# Nanobody design against a Poribacteria glycosyl transferase

The target was a glycosyl transferase family 3 domain-containing protein from Poribacteria bacterium.

Target sequence: MGRQLAEVLRQLGRKRFLIVVGEPGIDEVSISGATHIFELTDGVVKEYNIKPSDFGITERDYSTIPGGDNDENSEIFLSLLRNQTPESVLDLVCLNAGAAFYCFGRTDSIGEGFDLSKSLFIKGLVQEKFLEYKRLSNGID

Starting nanobody, numbered sequentially rather than by an antibody scheme: QVQLQESGGGLVQAGGSLRLSCAASGNTNGISRMGWYRQAPGKEREFVAAIYRFGTTEYADSVKGRFTISRDNAKNTVYLQMNSLKPEDTAVYYCASGLRQYWGQGTQVTVSS

The predicted pose of the binder on its target:
């Protein structure tokens, strides 16, 4: 599945992507098991696996990670901004944000992206930016 | 489950240096962030420095330029090199991992004037 999509996107002329398939079959980087990655750079697709222990993350059963309906996800997001979630929630978010940082070239590896993401949350900088955005959006009219 | 053991504290003259170590054991595969905190008598525990698995570091303003944190992932050990020590640095220094889920017992640092 992921290999076929990677080849289609390569043939369509995409220059850069990460396609991630995380255990137990989710379309994101997993903290519950390995994640298979298809990475395009300069016309070449590479495949590889990563796992939570590569990042110093304790594996968690997917069913034990909080998440659900839109109201629950909104509360989890606000708690995350305040550093008031279980570390598993923070790690899941930061690992996926770290993959994005790597994909867009902000960092030289997923691991450095993970470090950066986690540092930004712990220092309150993500919350600070969110509150600024909220004020500007409410003040536009 | 992680156990943290600090070492390297002691008595030192102002302007001197000490190097603290924190060795982690147990389930060390689950450690992405390790840090140092300190607590002087009658004061709240305060952040000193932290290091992430891939080399990102953070420092309190009061120690920037004087303290350097480093990490040896193969040994699961974090080091705090403390230079240009001041009497105000006198405290019990604690190693912590994760979001402060695991703490060592602390090591005393005393800086005499």
């Amino acid at each position: 599945m992921g290999r076929q999509l990677a080849e289609v996107l390569r043939q369509l002329g995409r220059k850069r992507f990460l396609i991630v398939v995380g255990e137990p079959g989710i379309d994101e980087v997993s903290i519950s098991g390995a994640t298979h990655i298809f990475e395009l750079t300069d016309g070449v697709v590479k495949e590889y696996n990563i796992k939570p222990s590569d990042f110093g993350i304790t594996e968690r059963d997917y069913s034990t990670i909080p998440g659900g309906d839109n109201d629950e996800n909104s509360e989890i997001f606000l708690s995350l901004l305040r550093n008031q979630t279980p570390e598993s929630v923070l790690d899941l978010v930061c690992l996926n944000a770290g993959a994005a940082f790597y994909c867009f070239g902000r960092t030289d590896s997923i691991g450095e992206g993970f470090d950066l993401s986690k540092s930004l949350f712990i220092k309150g900088l993500v919350q600070e930016k969110f509150l600024e955005y909220k004020r500007l959006s409410n003040g536009i009219d | 489950q992680v156990q943290l053991q600090e070492s390297g504290g002691g008595l030192v003259q102002a302007g001197g240096s000490l190097r603290l170590s924190c060795a982690a054991s147990g389930n060390t595969n689950g450690i992405s962030r390790m840090g140092w905190y300190r607590q002087a008598p009658g004061k709240e525990r305060e952040f000193v420095a932290a290091i992430y698995r891939f080399g990102t570091t953070e420092y309190a303003d009061s120690v920037k330029g004087r303290f350097t944190i480093s990490r040896d992932n193969a040994k699961n050990t974090v080091y705090l090199q403390m230079n240009s020590l001041k009497p105000e640095d006198t405290a019990v220094y604690y190693c912590a991992s994760g979001l402060r889920q695991y703490w060592g017992q602390g090591t005393q640092v005393t800086v005499s004037s």

All structures, and all judgments of whether binding rose, fell or held steady, were computed rather than measured.

1. The first round introduced G55Q/E58Q into CDR2, and predicted affinity was far lower. In the template, the starting design, G55 had a backbone hydrogen bond to target D115, while E58 hydrogen-bonded to target S119 and lay against K123. The variant could not be placed reliably. Losing glycine's flexibility or the negative charge near K123 may have mattered, but the two changes were not separated.

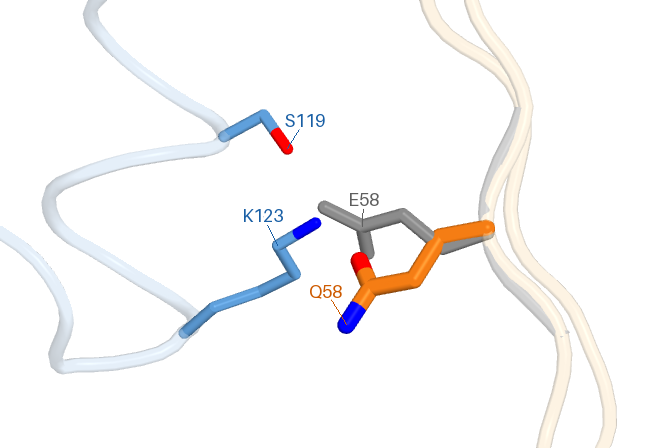
E58Q, overlaid on the template's pose near target S119 and K123, with the old side chain gray, the new one orange and target residues blue. Throughout, dashed lines are the polar contacts of just the one model drawn; the text follows the consensus of the predictions, so the two can differ.

2. Y52F, also in CDR2, was predicted to weaken binding. The tyrosine had rested against D115, K118, S119 and I122 on a target helix. Phenylalanine lacks only its hydroxyl, yet the variant had no dependable binding pose. No hydrogen bond had been seen for that hydroxyl, so the contacts did not explain the loss.

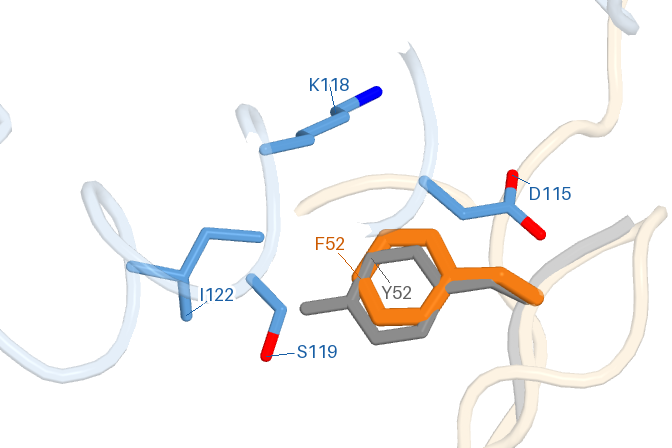
Y52F beside target D115, K118, S119 and I122.

3. With G30E/Y52K, the design scored far below the template. Binder G30, in CDR1, had only grazed target G56, I57 and T58, whereas Y52 had covered part of the helix. The new complex was too uncertain to interpret. A flexible, charged lysine was plausibly a poor substitute for a ring, although the added glutamate could also have contributed.

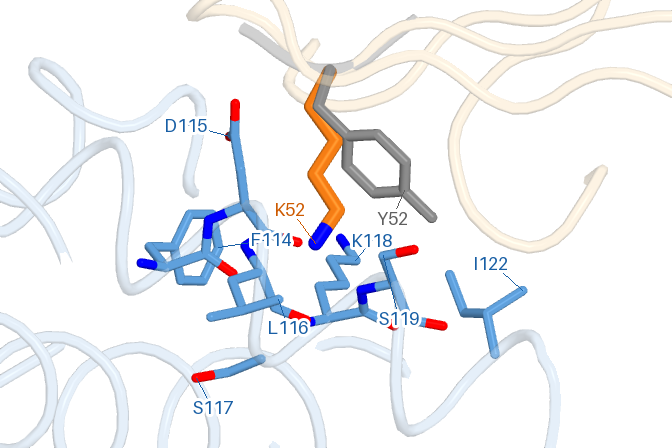
Y52K, overlaid on the template's pose near target D115, K118, S119 and I122.

4. R53K/R100E was expected to give a stronger binder and became the template. In CDR2, R53 had hydrogen-bonded to the backbone of target S53 and D54 and touched D54, F55 and G56. Lysine kept only the S53 bond and the F55 contact. Position 100, in CDR3, had no persistent contact before or after. Binder Y52 also lost target I122, and binder T56 lost its backbone bond to D115. These reduced contacts did not account for the gain, and neither change could be credited alone.

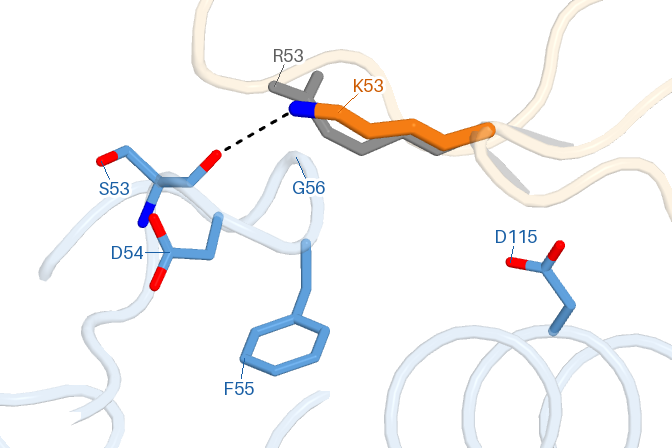
R53K beside target S53, D54, F55, G56 and D115.

5. Y52F was tried again on the new template, and this time predicted affinity was higher, so it was kept. Both rings lay against target D115, K118 and S119, while binder G55 lost its backbone bond to D115. The contacts offered no clear reason for the improvement. Together with round 2, the result suggested that the value of a change can depend on the surrounding sequence.

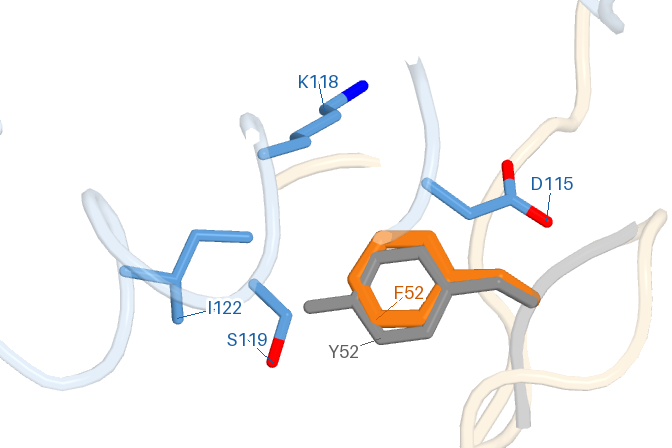
Y52F with target D115, K118, S119 and I122.

6. The CDR2 pair F52E/T56H was predicted to weaken binding sharply. F52 had sat against the helix and T56 against target D115, but no credible pose emerged for their replacements. Glutamate would have put a negative charge near that aspartate, and histidine would have added bulk there. Either might have been unfavorable.

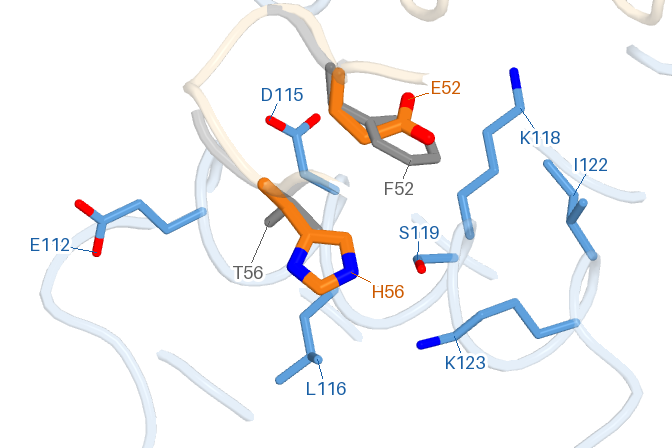
F52E/T56H, overlaid on the template's pose near target E112, D115, K118, S119 and I122.

7. R33W/Q101E scored above the template and replaced it. In CDR1, R33 had touched target I122. Tryptophan kept that contact, reached K118 and hydrogen-bonded to E87. In CDR3, Q101 had made no lasting contact, whereas glutamate formed a salt bridge with target R60 and lay against E87. Elsewhere, binder F47 met I122, and binder K53 gained contact with target G56 and a backbone bond to D115. Binder N29 and K53 lost their links to target S53, and binder S32 lost its backbone bond to G56. Both the larger nonpolar surface and the new charge pair could have helped.

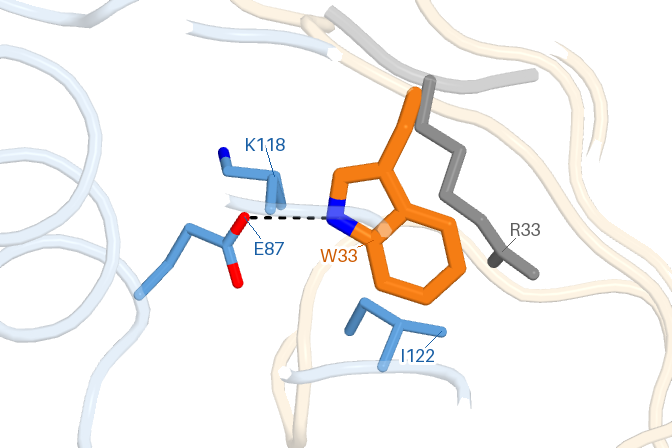
R33W beside target E87, K118 and I122.

8. Predicted affinity was far lower after F54I/T56R in CDR2. F54 had nestled among target F55, G111, E112 and D115, with its backbone bonded to D115. T56 had hydrogen-bonded to D115 through both backbone and side chain. The variant's placement was uncertain, so there was no evidence that arginine paired with the nearby aspartate.

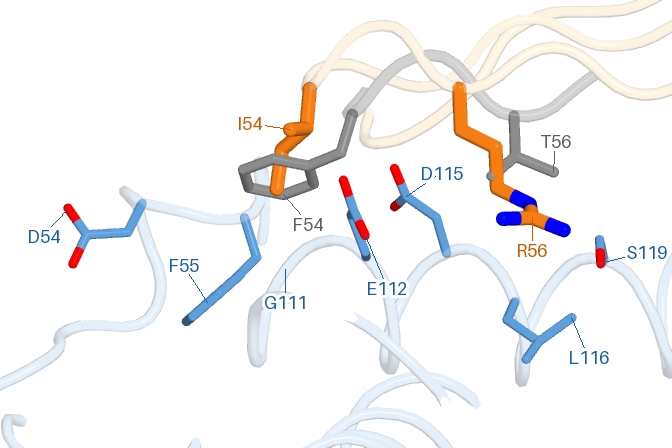
F54I/T56R near target F55, G111, E112 and D115.

9. W33R/E101R was expected to make a much weaker binder. Back at position 33, arginine touched only target I122, giving up K118 and the hydrogen bond to E87. R101 formed a salt bridge with target E87 in place of the one E101 had made with R60. The peripheral contacts of binder N29, S32, F47 and K53 reverted to their state before round 7. A new salt bridge was evidently not enough to offset the losses.

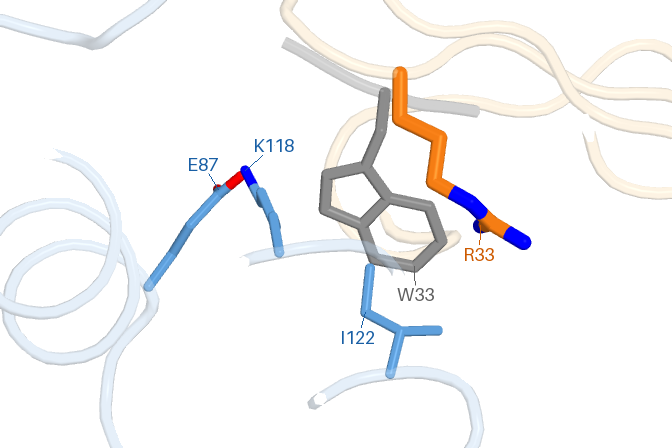
W33R beside target E87, K118 and I122.

10. The single CDR3 change L99M scored far below the template. Leucine had touched target N83 and L90 and made a backbone hydrogen bond to E87, while methionine held no stable contact. Binder E58 gained a bond to S119, but framework D61 lost its salt bridge with target K123, and binder E101 sat close to the like charge of E87. Leucine's shape, beyond its hydrophobicity, seemed to help seat this loop.

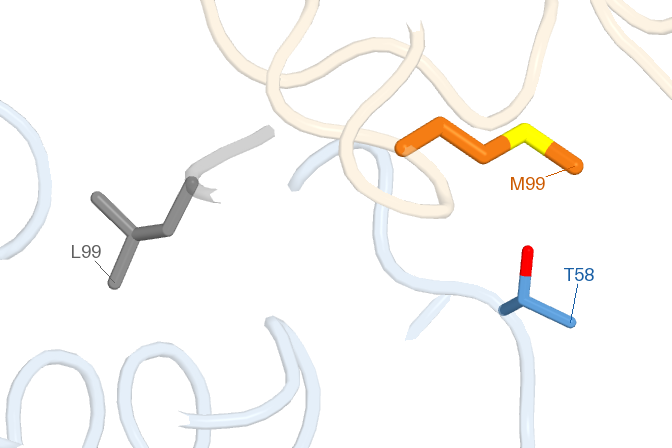
L99M near target T58, with the old binder overlaid on the new pose.

11. F54I alone was predicted to weaken binding greatly. As in round 8, no trustworthy pose was found, so this change was damaging even without T56R. The flat ring probably filled the space among target F55, G111, E112 and D115 in a way that the shorter, branched isoleucine could not.

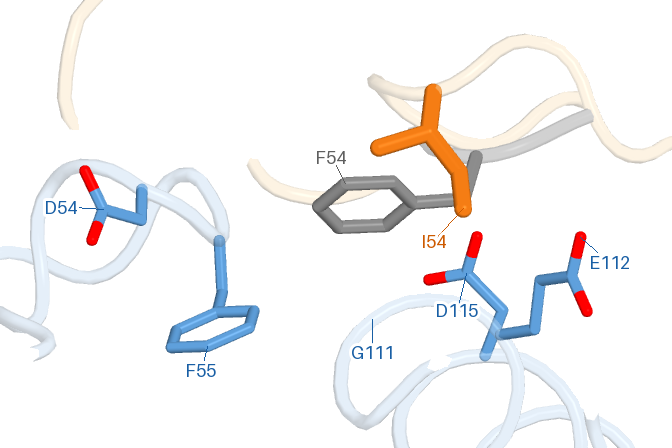
F54I among target D54, F55, G111, E112 and D115.

12. For W33F, predicted affinity was much lower. Phenylalanine still touched target K118 and I122 but had no ring NH to donate a hydrogen bond to E87. Binder K53 lost its backbone bond to D115, and D61, E58 and E101 shifted their contacts as in round 10. This single change suggested that an aromatic ring was insufficient, and that tryptophan's donor or its greater size mattered.

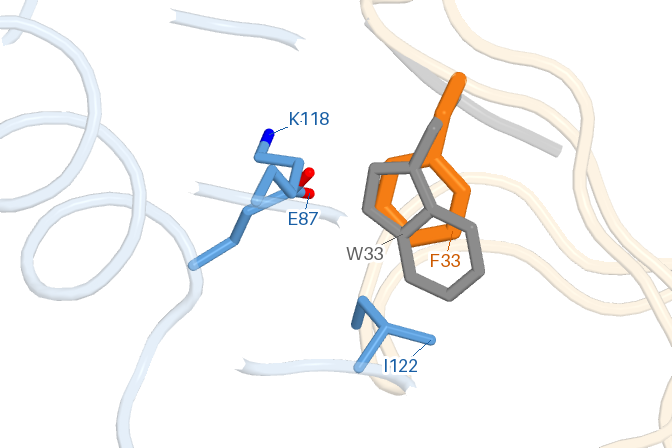
W33F beside target E87, K118 and I122.

13. F52L/L99V was expected to be a far weaker binder. L52 retained the contacts with target D115, K118, S119 and I122. V99 kept the backbone bond to E87 and touched E87 and L90, but no longer reached N83. Binder W33 lost its bond to E87 and D61 its salt bridge with K123, while E58 gained a bond to S119. The smaller side chains may have fitted less snugly despite having similar neighbors.

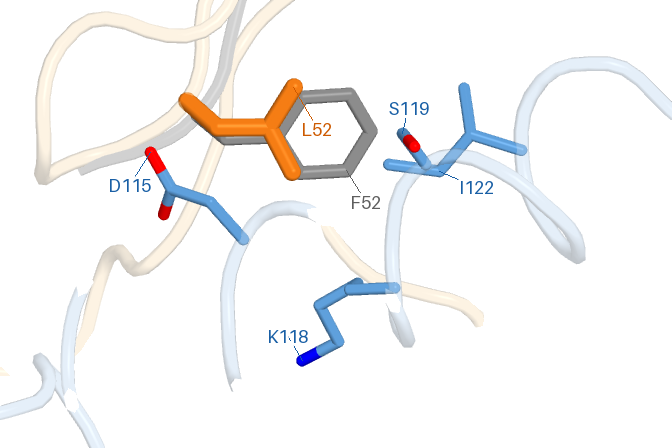
F52L beside target D115, K118, S119 and I122.

14. The design carrying F52I/E100L scored far below the template. F52 had lain along the target helix, while E100 had only brushed target N83 and Q84. The variant could not be positioned with any certainty. Losing the ring was a plausible cause, though removing the charge at position 100 was not tested separately.

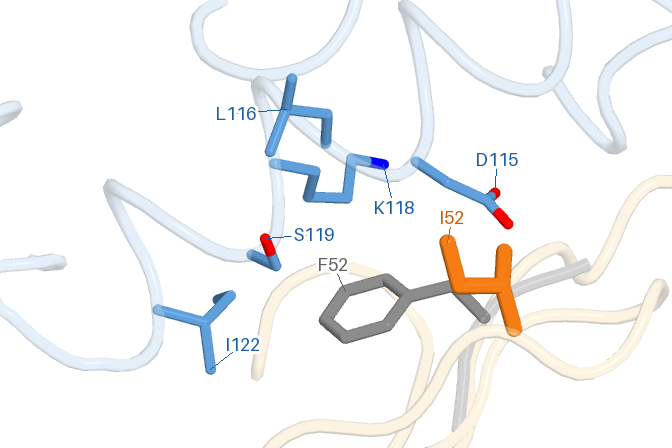
F52I, overlaid on the template's pose near target D115, L116, K118, S119 and I122.

15. F52L on its own was predicted to weaken binding, though less than the pair in round 13. Leucine again touched target D115, K118, S119 and I122. Binder Y37 gained a hydrogen bond to the I122 backbone, L99 reached I122 and E58 bonded to S119, but D61 lost its salt bridge with K123. The added contacts did not compensate, perhaps because a ring matched the helix surface better.

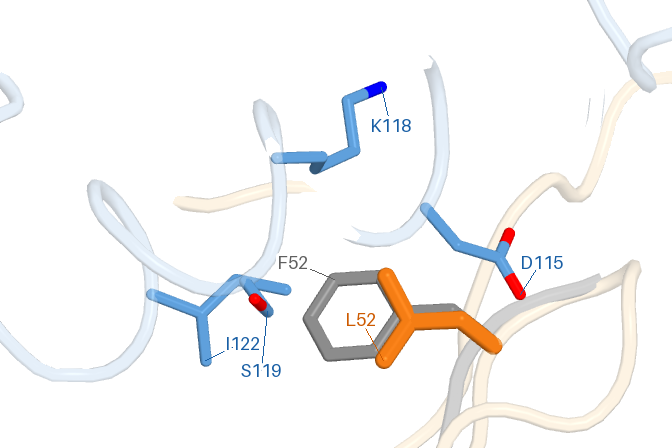
F52L with target D115, K118, S119 and I122.

The best design was the template from round 7, carrying R33W/Y52F/R53K/R100E/Q101E. Its modelled interface was confident, and its predicted affinity was far higher than that of the start.

Final sequence: QVQLQESGGGLVQAGGSLRLSCAASGNTNGISWMGWYRQAPGKEREFVAAIFKFGTTEYADSVKGRFTISRDNAKNTVYLQMNSLKPEDTAVYYCASGLEEYWGQGTQVTVSS

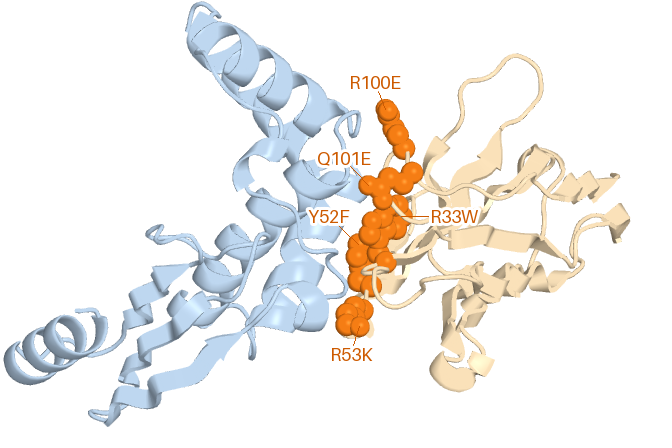
The final complex, with the target pale blue, the binder pale orange and side chains that differ from the start shown as orange spheres.

The predictions favored a binder that covered the target helix from G111 to K123. In CDR2, phenylalanine suited position 54, beside target F55 and G111. Position 52 preferred an aromatic ring, with phenylalanine ahead of tyrosine only after R53K/R100E. Binder K53 through T56 engaged target D115 through their backbones, and both pairs of changes that enlarged T56 fared badly, as did the pair that replaced G55. Near target K123, the acidic binder residues E58 and D61 supplied complementary charge.

On the side toward target E87, the predictions favored tryptophan at binder position 33, which combined a hydrogen bond with a broad surface against K118 and I122. They also favored leucine at 99, against target N83 and L90. Glutamate at 101 paired with target R60, although its benefit was never isolated. The changes to avoid, by these predictions, were aliphatic residues in place of the rings at 52 and 54, phenylalanine at 33 and methionine at 99. Charged residues at 52 also fared poorly, though they were tried only alongside other changes.